Substitutions in a minibinder designed against PqqD

The target is the pyrroloquinoline quinone biosynthesis peptide chaperone PqqD from Pseudonocardiaceae.

Target sequence: MSSDPGATRPAPPALPDTARPRLGPHLRLRFDRSRGKHVLLGPESVIVLNGTGADVVGLCDGSTTVAGIVDELRTRYQRPVDDEVRDFLARMAARRHVVVEPVTVEPVTVEEVR

Starting binder sequence: QDESEGDFDGEFYSSEEMLAEKEKLFEKILSKSSKKERKRIREMYEKVKKNAKDWFEFVDLLVELVNDILEEFENQ

This is the structural model for those sequences.
């Protein structure tokens, strides 16, 4: 396995469009006035977000789907941001900075089989 | 306007680096404050230190304290 962090890095798997990401329970989003940027405060590290990263994280409330986040930001920025947003979310999820609750309930239990 | 060019990104820092930065900024604020304000601000800092349950909460509360103080200065 290559472990060269500067050369190549496999893209993390994308989140499903139906997932509802939320911040990891160990992180808090704060605005840092001294920097003029939002930060994700964690127990051992801090992530200083740029404006677009902060916008994505701000929509990770556990109630908005990935598709919904993409749609909101596409409208807000008036440009196609689909791949960029999905890639950012995948990177954040891979580091467990955002999490998705398991989809354990299921609709396949519907009596509609008839 | 082209204000949406930036990448969706974030930069990593250690909590220790963030704490050191906020402590340095806090000291700078105190050195520029009047005697009355230094006492008030110091008491607010001691309250944050007392209320924090661990390093993480201390950094979190300190960020908010510094924000509040800076906002006060900007509104004066």
């Amino acid at each position: 396995m290559s472990s060269d962090p500067g050369a190549t890095r496999p893209a993390p798997p994308a989140l499903p469009d139906t997932a509802r990401p939320r911040l990891g329970p160990h992180l808090r989003l704060r605005f840092d006035r001294s920097r003029g940027k939002h930060v994700l405060l964690g127990p051992e590290s801090v992530i200083v977000l740029n404006g677009t990263g902060a916008d994505v994280v701000g929509l990770c409330d556990g109630s908005t789907t990935v598709a919904g986040i993409v749609d909101e930001l596409r409208t807000r920025y008036q440009r196609p941001v689909d791949d960029e947003v999905r890639d950012f979310l995948a990177r954040m999820a891979a580091r467990r900075h955002v999490v998705v609750e398991p989809v354990t309930v299921e609709p396949v239990t519907v009596e509609e089989v008839r | 306007q082209d204000e949406s060019e930036g990448d969706f990104d974030g930069e990593f820092y250690s909590s220790e680096e963030m704490l050191a930065e906020k402590e340095k900024l806090f000291e700078k604020i105190l050195s520029k404050s009047s005697k009355k304000e230094r006492k008030r601000i110091r008491e607010m800092y001691e309250k944050v230190k007392k209320n924090a349950k661990d390093w993480f909460e201390f950094v979190d509360l300190l960020v908010e304290l510094v924000n509040d103080i800076l906002e006060e200065f900007e509104n004066q």

All structures and binding effects described here are computed predictions, and experiments might show otherwise.

The mutant containing F8K/L25K is predicted to bind far more loosely than the starting design, which remains the parent sequence (the best design so far). Binder Phe8 extends from a loop into a largely hydrophobic target pocket that includes Val56, Tyr77, Val81, Val85 and Phe88, whereas Leu25 in the binder's first helix only grazes target Ser34. The mutant cannot be placed reliably on the target. Burying a charge at position 8 is a plausible cause, but the substitutions are not tested separately.

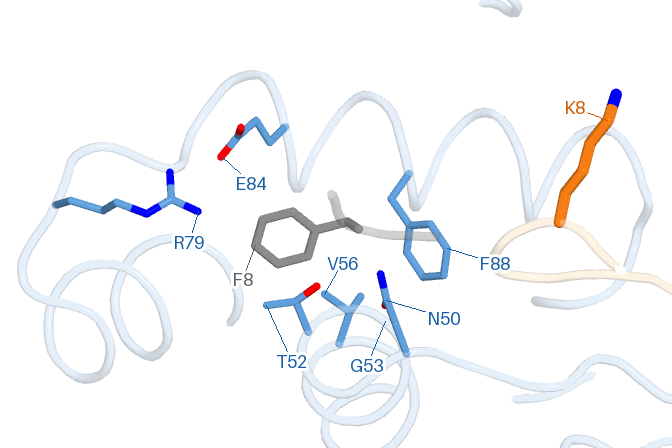
F8K, overlaid on the parent's pose, near target Thr52, Val56, Glu84 and Phe88, with the old side chain gray, the new one orange and target residues blue. These views use one predicted model apiece and draw its polar contacts as dashes; a bond that most other predictions lack is treated as absent in the text.

When F12I/V63Q is modeled, the complex is destabilized, and the pair is discarded. Phe12 on the binder's strand rests against target Ile47, Arg95 and His97, while isoleucine makes only glancing contacts. In the binder's third helix, position 63 goes from marginal contact to packing against target Asp32, and neighboring Glu64 loses its salt bridge to target Arg30. Either substitution could be responsible.

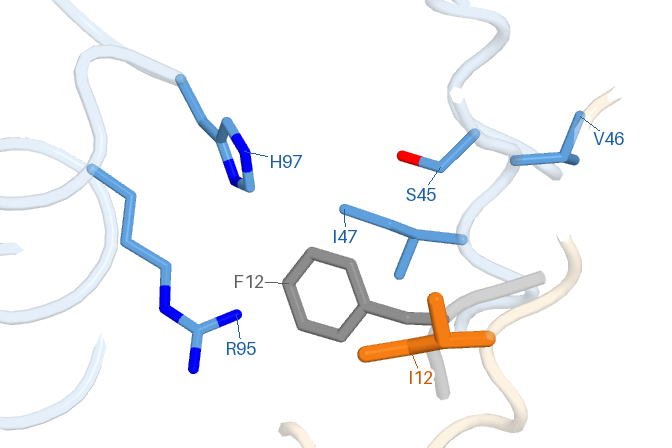
F12I beside target Ile47, Arg95 and His97.

L70A seems to hurt predicted binding severely and is not kept. Leu70 in the binder's third helix lies against target Arg33 and Ser34, and the alanine mutant has no dependable docked arrangement. A methyl group is probably too short to support the helix against this target loop.

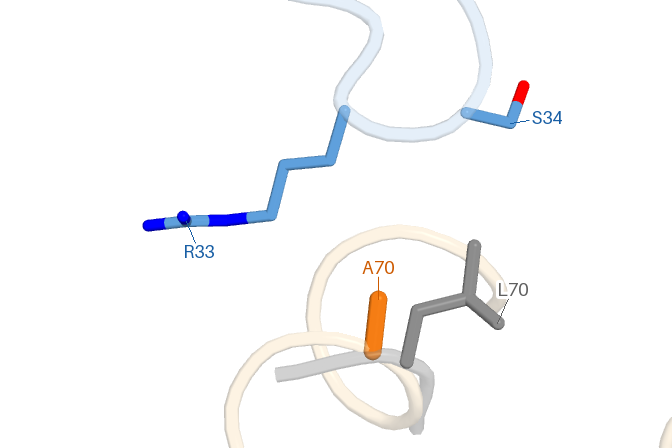
L70A beside target Arg33 and Ser34.

In terms of modeled binding, E11D/D60Y makes the binder inferior to the parent sequence, which is retained. Binder position 11 keeps its backbone hydrogen bond to target Val48. In the third helix, binder Asp60 forms salt bridges with target Arg28 and Arg30; tyrosine instead packs against both and hydrogen-bonds to Arg30. The bulky ring may suit this site poorly, although E11D could also contribute.

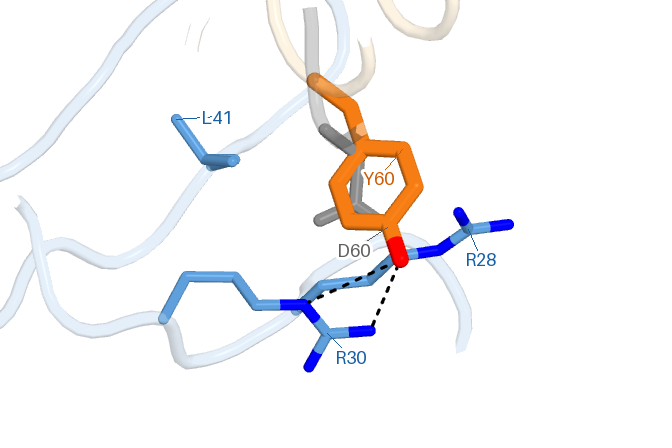
D60Y with target Arg28, Arg30 and Leu41.

The D7S mutant's affinity is estimated to be close to that of the parent sequence, so Asp7 stays. This binder loop residue forms backbone hydrogen bonds to target Asn50 and Thr52 with either side chain, which probably explains the tolerance.

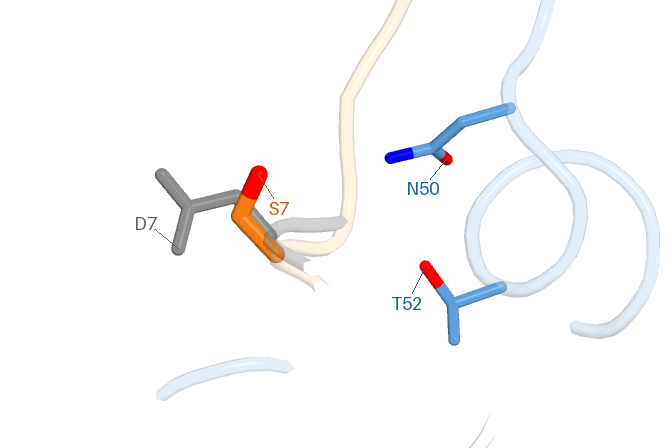
D7S near target Asn50 and Thr52.

Predicted affinity for the D60E mutant stays about the same, and the substitution is not adopted. Glutamate preserves the salt bridges to target Arg28 and Arg30 and the packing against target Leu41. The flexible arginines apparently accommodate the longer acid.

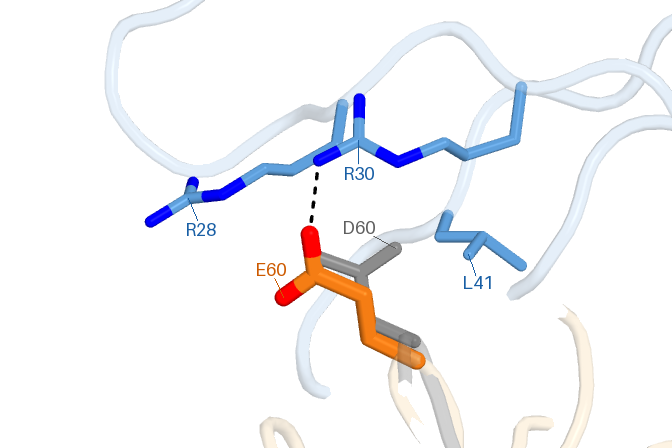
D60E with target Arg28, Arg30 and Leu41.

The mutant containing F12T is predicted to bind more tightly and becomes the parent sequence. Threonine gives up the ring's packing against target Ile47, Arg95 and His97 and merely brushes the target strand at Ser45 to Ile47. The binder's loop also adjusts: Phe8 trades contacts with target Tyr77 and Val81 for packing against Gly53 and a backbone hydrogen bond with Asn50. The contacts do not clearly explain the gain. A small polar residue that favors strands may simply fit better here.

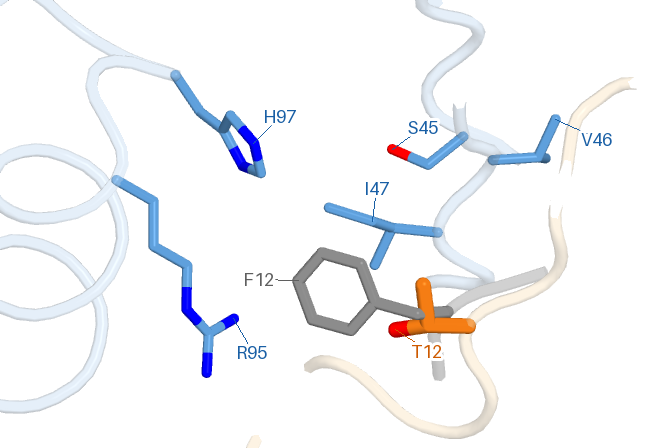
F12T beside target Ser45, Val46, Ile47, Arg95 and His97.

When G10F/M18Y is modeled, the complex is stabilized, and both substitutions are carried forward. Gly10 on the binder's strand offers only a backbone hydrogen bond to target Val48, whereas phenylalanine nestles among target Ile47, Leu49, Phe88, Arg91, Met92 and Arg95. In the first helix, binder Tyr18 keeps methionine's contact with target Val46, adds packing against Leu41 and hydrogen-bonds to Asp32. Both the buried nonpolar surface and the new hydrogen bond could help, but their contributions cannot be separated.

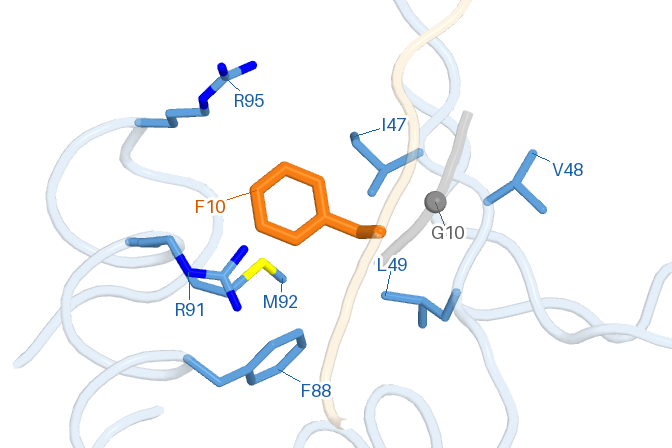
G10F among target Ile47, Leu49, Phe88, Arg91, Met92 and Arg95.

N67Q appears to impair computed binding and is dropped. Asn67 in the binder's third helix hydrogen-bonds to the backbone of target Phe31 and Arg33. Glutamine still lies against Arg33 but loses these bonds, suggesting that the extra methylene carries its amide out of position.

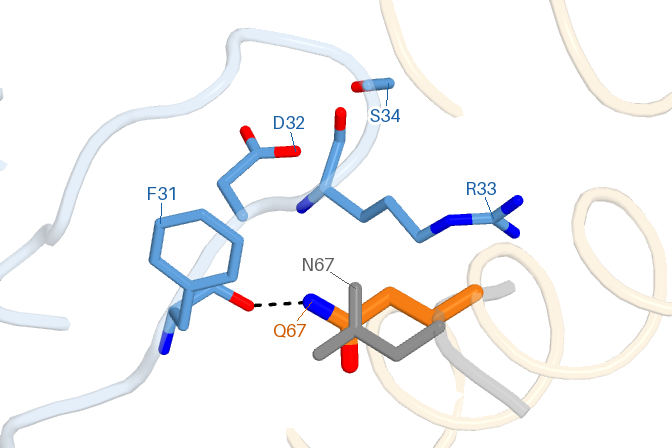
N67Q beside target Phe31, Asp32, Arg33 and Ser34.

For predicted binding, D7E leaves the binder on par with the parent sequence and is not retained. In this parent, binder Asp7 forms a salt bridge with target Arg79 but also sits near the negative charge of target Glu84. Glutamate exchanges both for backbone hydrogen bonds to target Asn50 and Thr52, so the gains and losses may cancel.

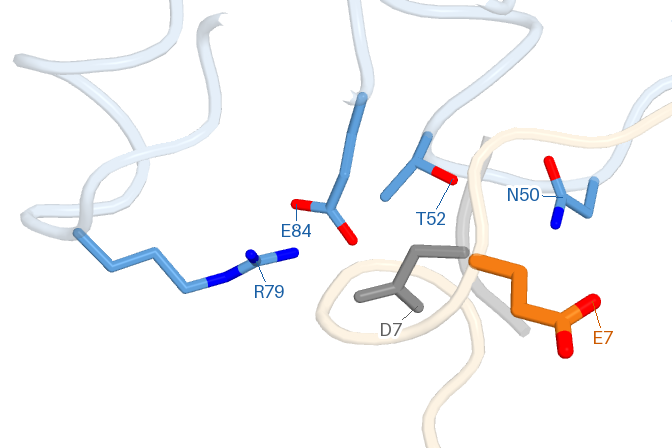
D7E near target Asn50, Thr52, Arg79 and Glu84.

The V63L mutant's affinity is estimated to be higher than that of the parent sequence, which it replaces. Binder Val63 scarcely reaches target Phe31 and Leu41, while leucine packs against target Arg30, Asp32 and Leu41. The longer nonpolar side chain probably fills a gap between the third helix and the target's sheet.

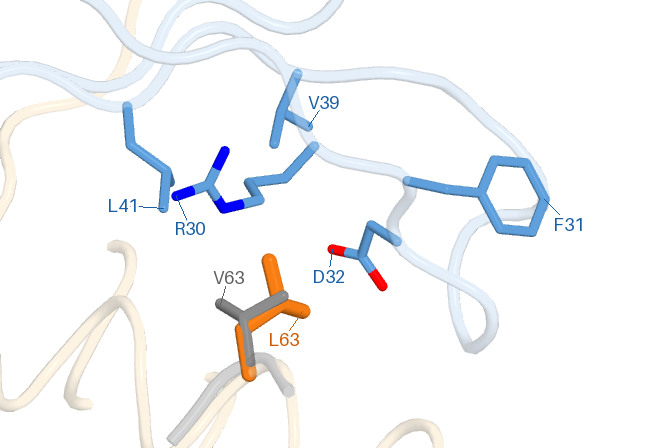
V63L facing target Arg30, Phe31, Asp32 and Leu41.

Predicted affinity for the S15P mutant is essentially unchanged, and serine stays. Ser15 in the binder's first helix hydrogen-bonds to the target backbone from Gly42 to Ser45. Proline cannot donate these bonds and instead rests against target Glu44 and Ser45. That packing, with a regained salt bridge between binder Asp60 and target Arg28, may compensate.

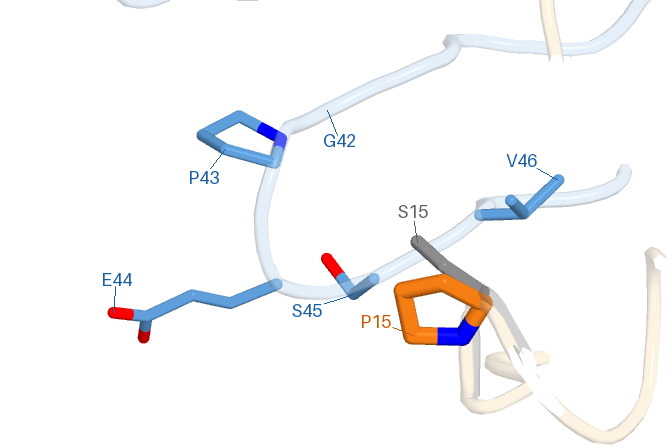
S15P beside target Gly42, Pro43, Glu44 and Ser45.

The mutant containing D60N is expected to bind about as tightly as the parent sequence and is set aside. Asparagine replaces the salt bridge to target Arg30 with a hydrogen bond and still contacts target Leu41. A negative charge therefore seems dispensable at binder position 60.

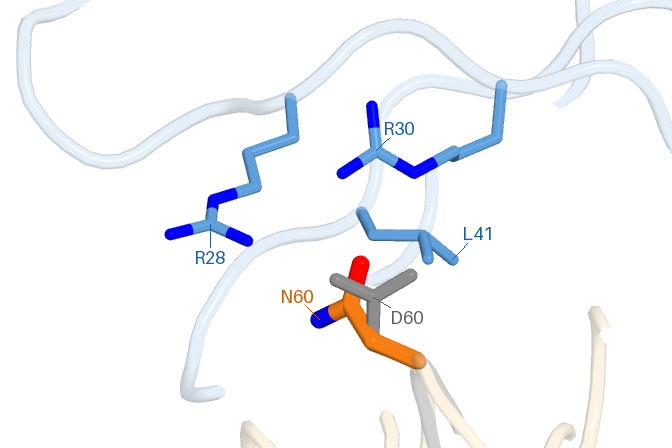
D60N with target Arg28, Arg30 and Leu41.

When E21Q is modeled, the stability of the complex is largely unaffected, and the parent sequence stands. Glu21 in the binder's first helix pairs with target Arg35 but lies close to target Asp32. Glutamine hydrogen-bonds to Arg35 without that repulsion, plausibly offsetting the lost salt bridge.

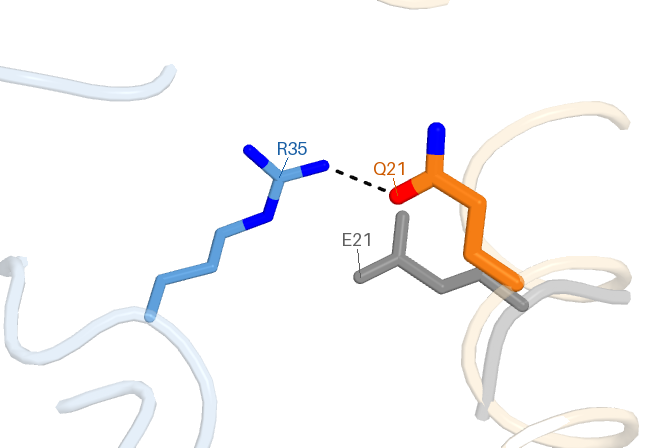
E21Q beside target Arg35.

F8Y seems to hurt modeled binding and is rejected. Tyrosine occupies the same pocket as binder Phe8 but loses contact with target Tyr77 and Val81, and binder Asp9 loses its backbone pairing with target Asn50. The hydroxyl may be hard to accommodate in these nonpolar surroundings, consistent with the earlier mutant carrying lysine here.

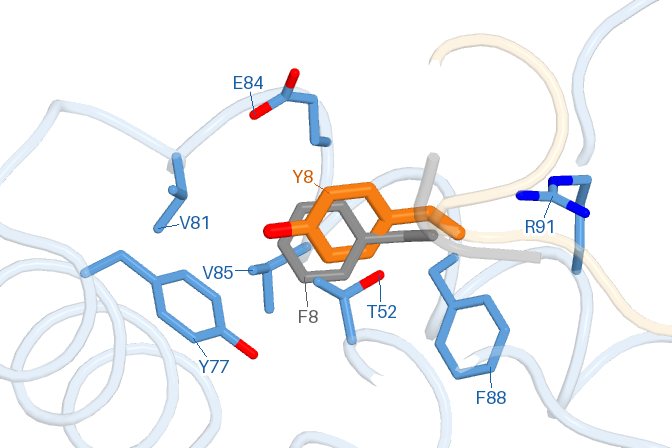
F8Y among target Tyr77, Val81, Val85 and Phe88.

In terms of computed binding, E11K puts the binder level with the parent sequence and is not carried forward. Both residues pair with target Val48 through the backbone, which presumably makes this strand position insensitive to charge reversal.

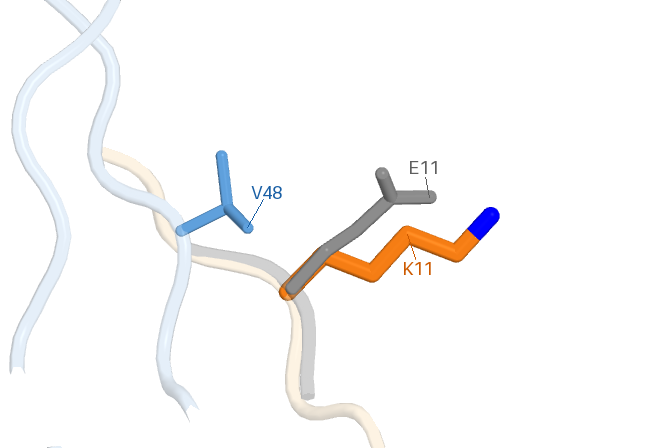
E11K beside target Val48.

The best design overall carries G10F/F12T/M18Y/V63L and is predicted, with a confidently modeled interface, to bind far better than the starting design.

Final binder sequence: QDESEGDFDFETYSSEEYLAEKEKLFEKILSKSSKKERKRIREMYEKVKKNAKDWFEFVDLLLELVNDILEEFENQ

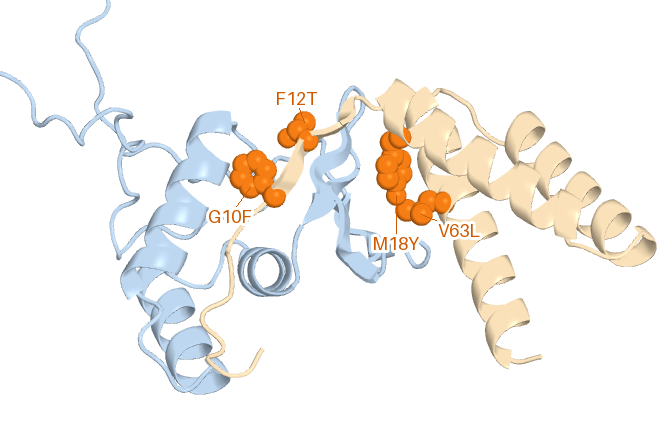
The final complex, with the target pale blue, the binder pale orange and side chains that differ from the start as orange spheres.

The predictions favor a binder whose strand pairs with target Val46 and Val48 and which places phenylalanines at positions 8 and 10 around target Phe88. They also favor Tyr18 facing target Asp32, although its benefit is seen only together with Phe10. At binder position 12, threonine is preferred to phenylalanine despite making less contact. Along the third helix, the preferred residues are leucine at 63 against the target's sheet, asparagine at 67 to hydrogen-bond to its backbone, and leucine at 70 against target Arg33 and Ser34.

Binder positions 7, 11, 15 and 21 tolerate the single substitutions tried, and position 60 accepts either acid or asparagine. The predictions argue against adding polarity at position 8, lengthening the amide side chain at 67 or truncating Leu70, and, less certainly, against a bulky aromatic residue at 60.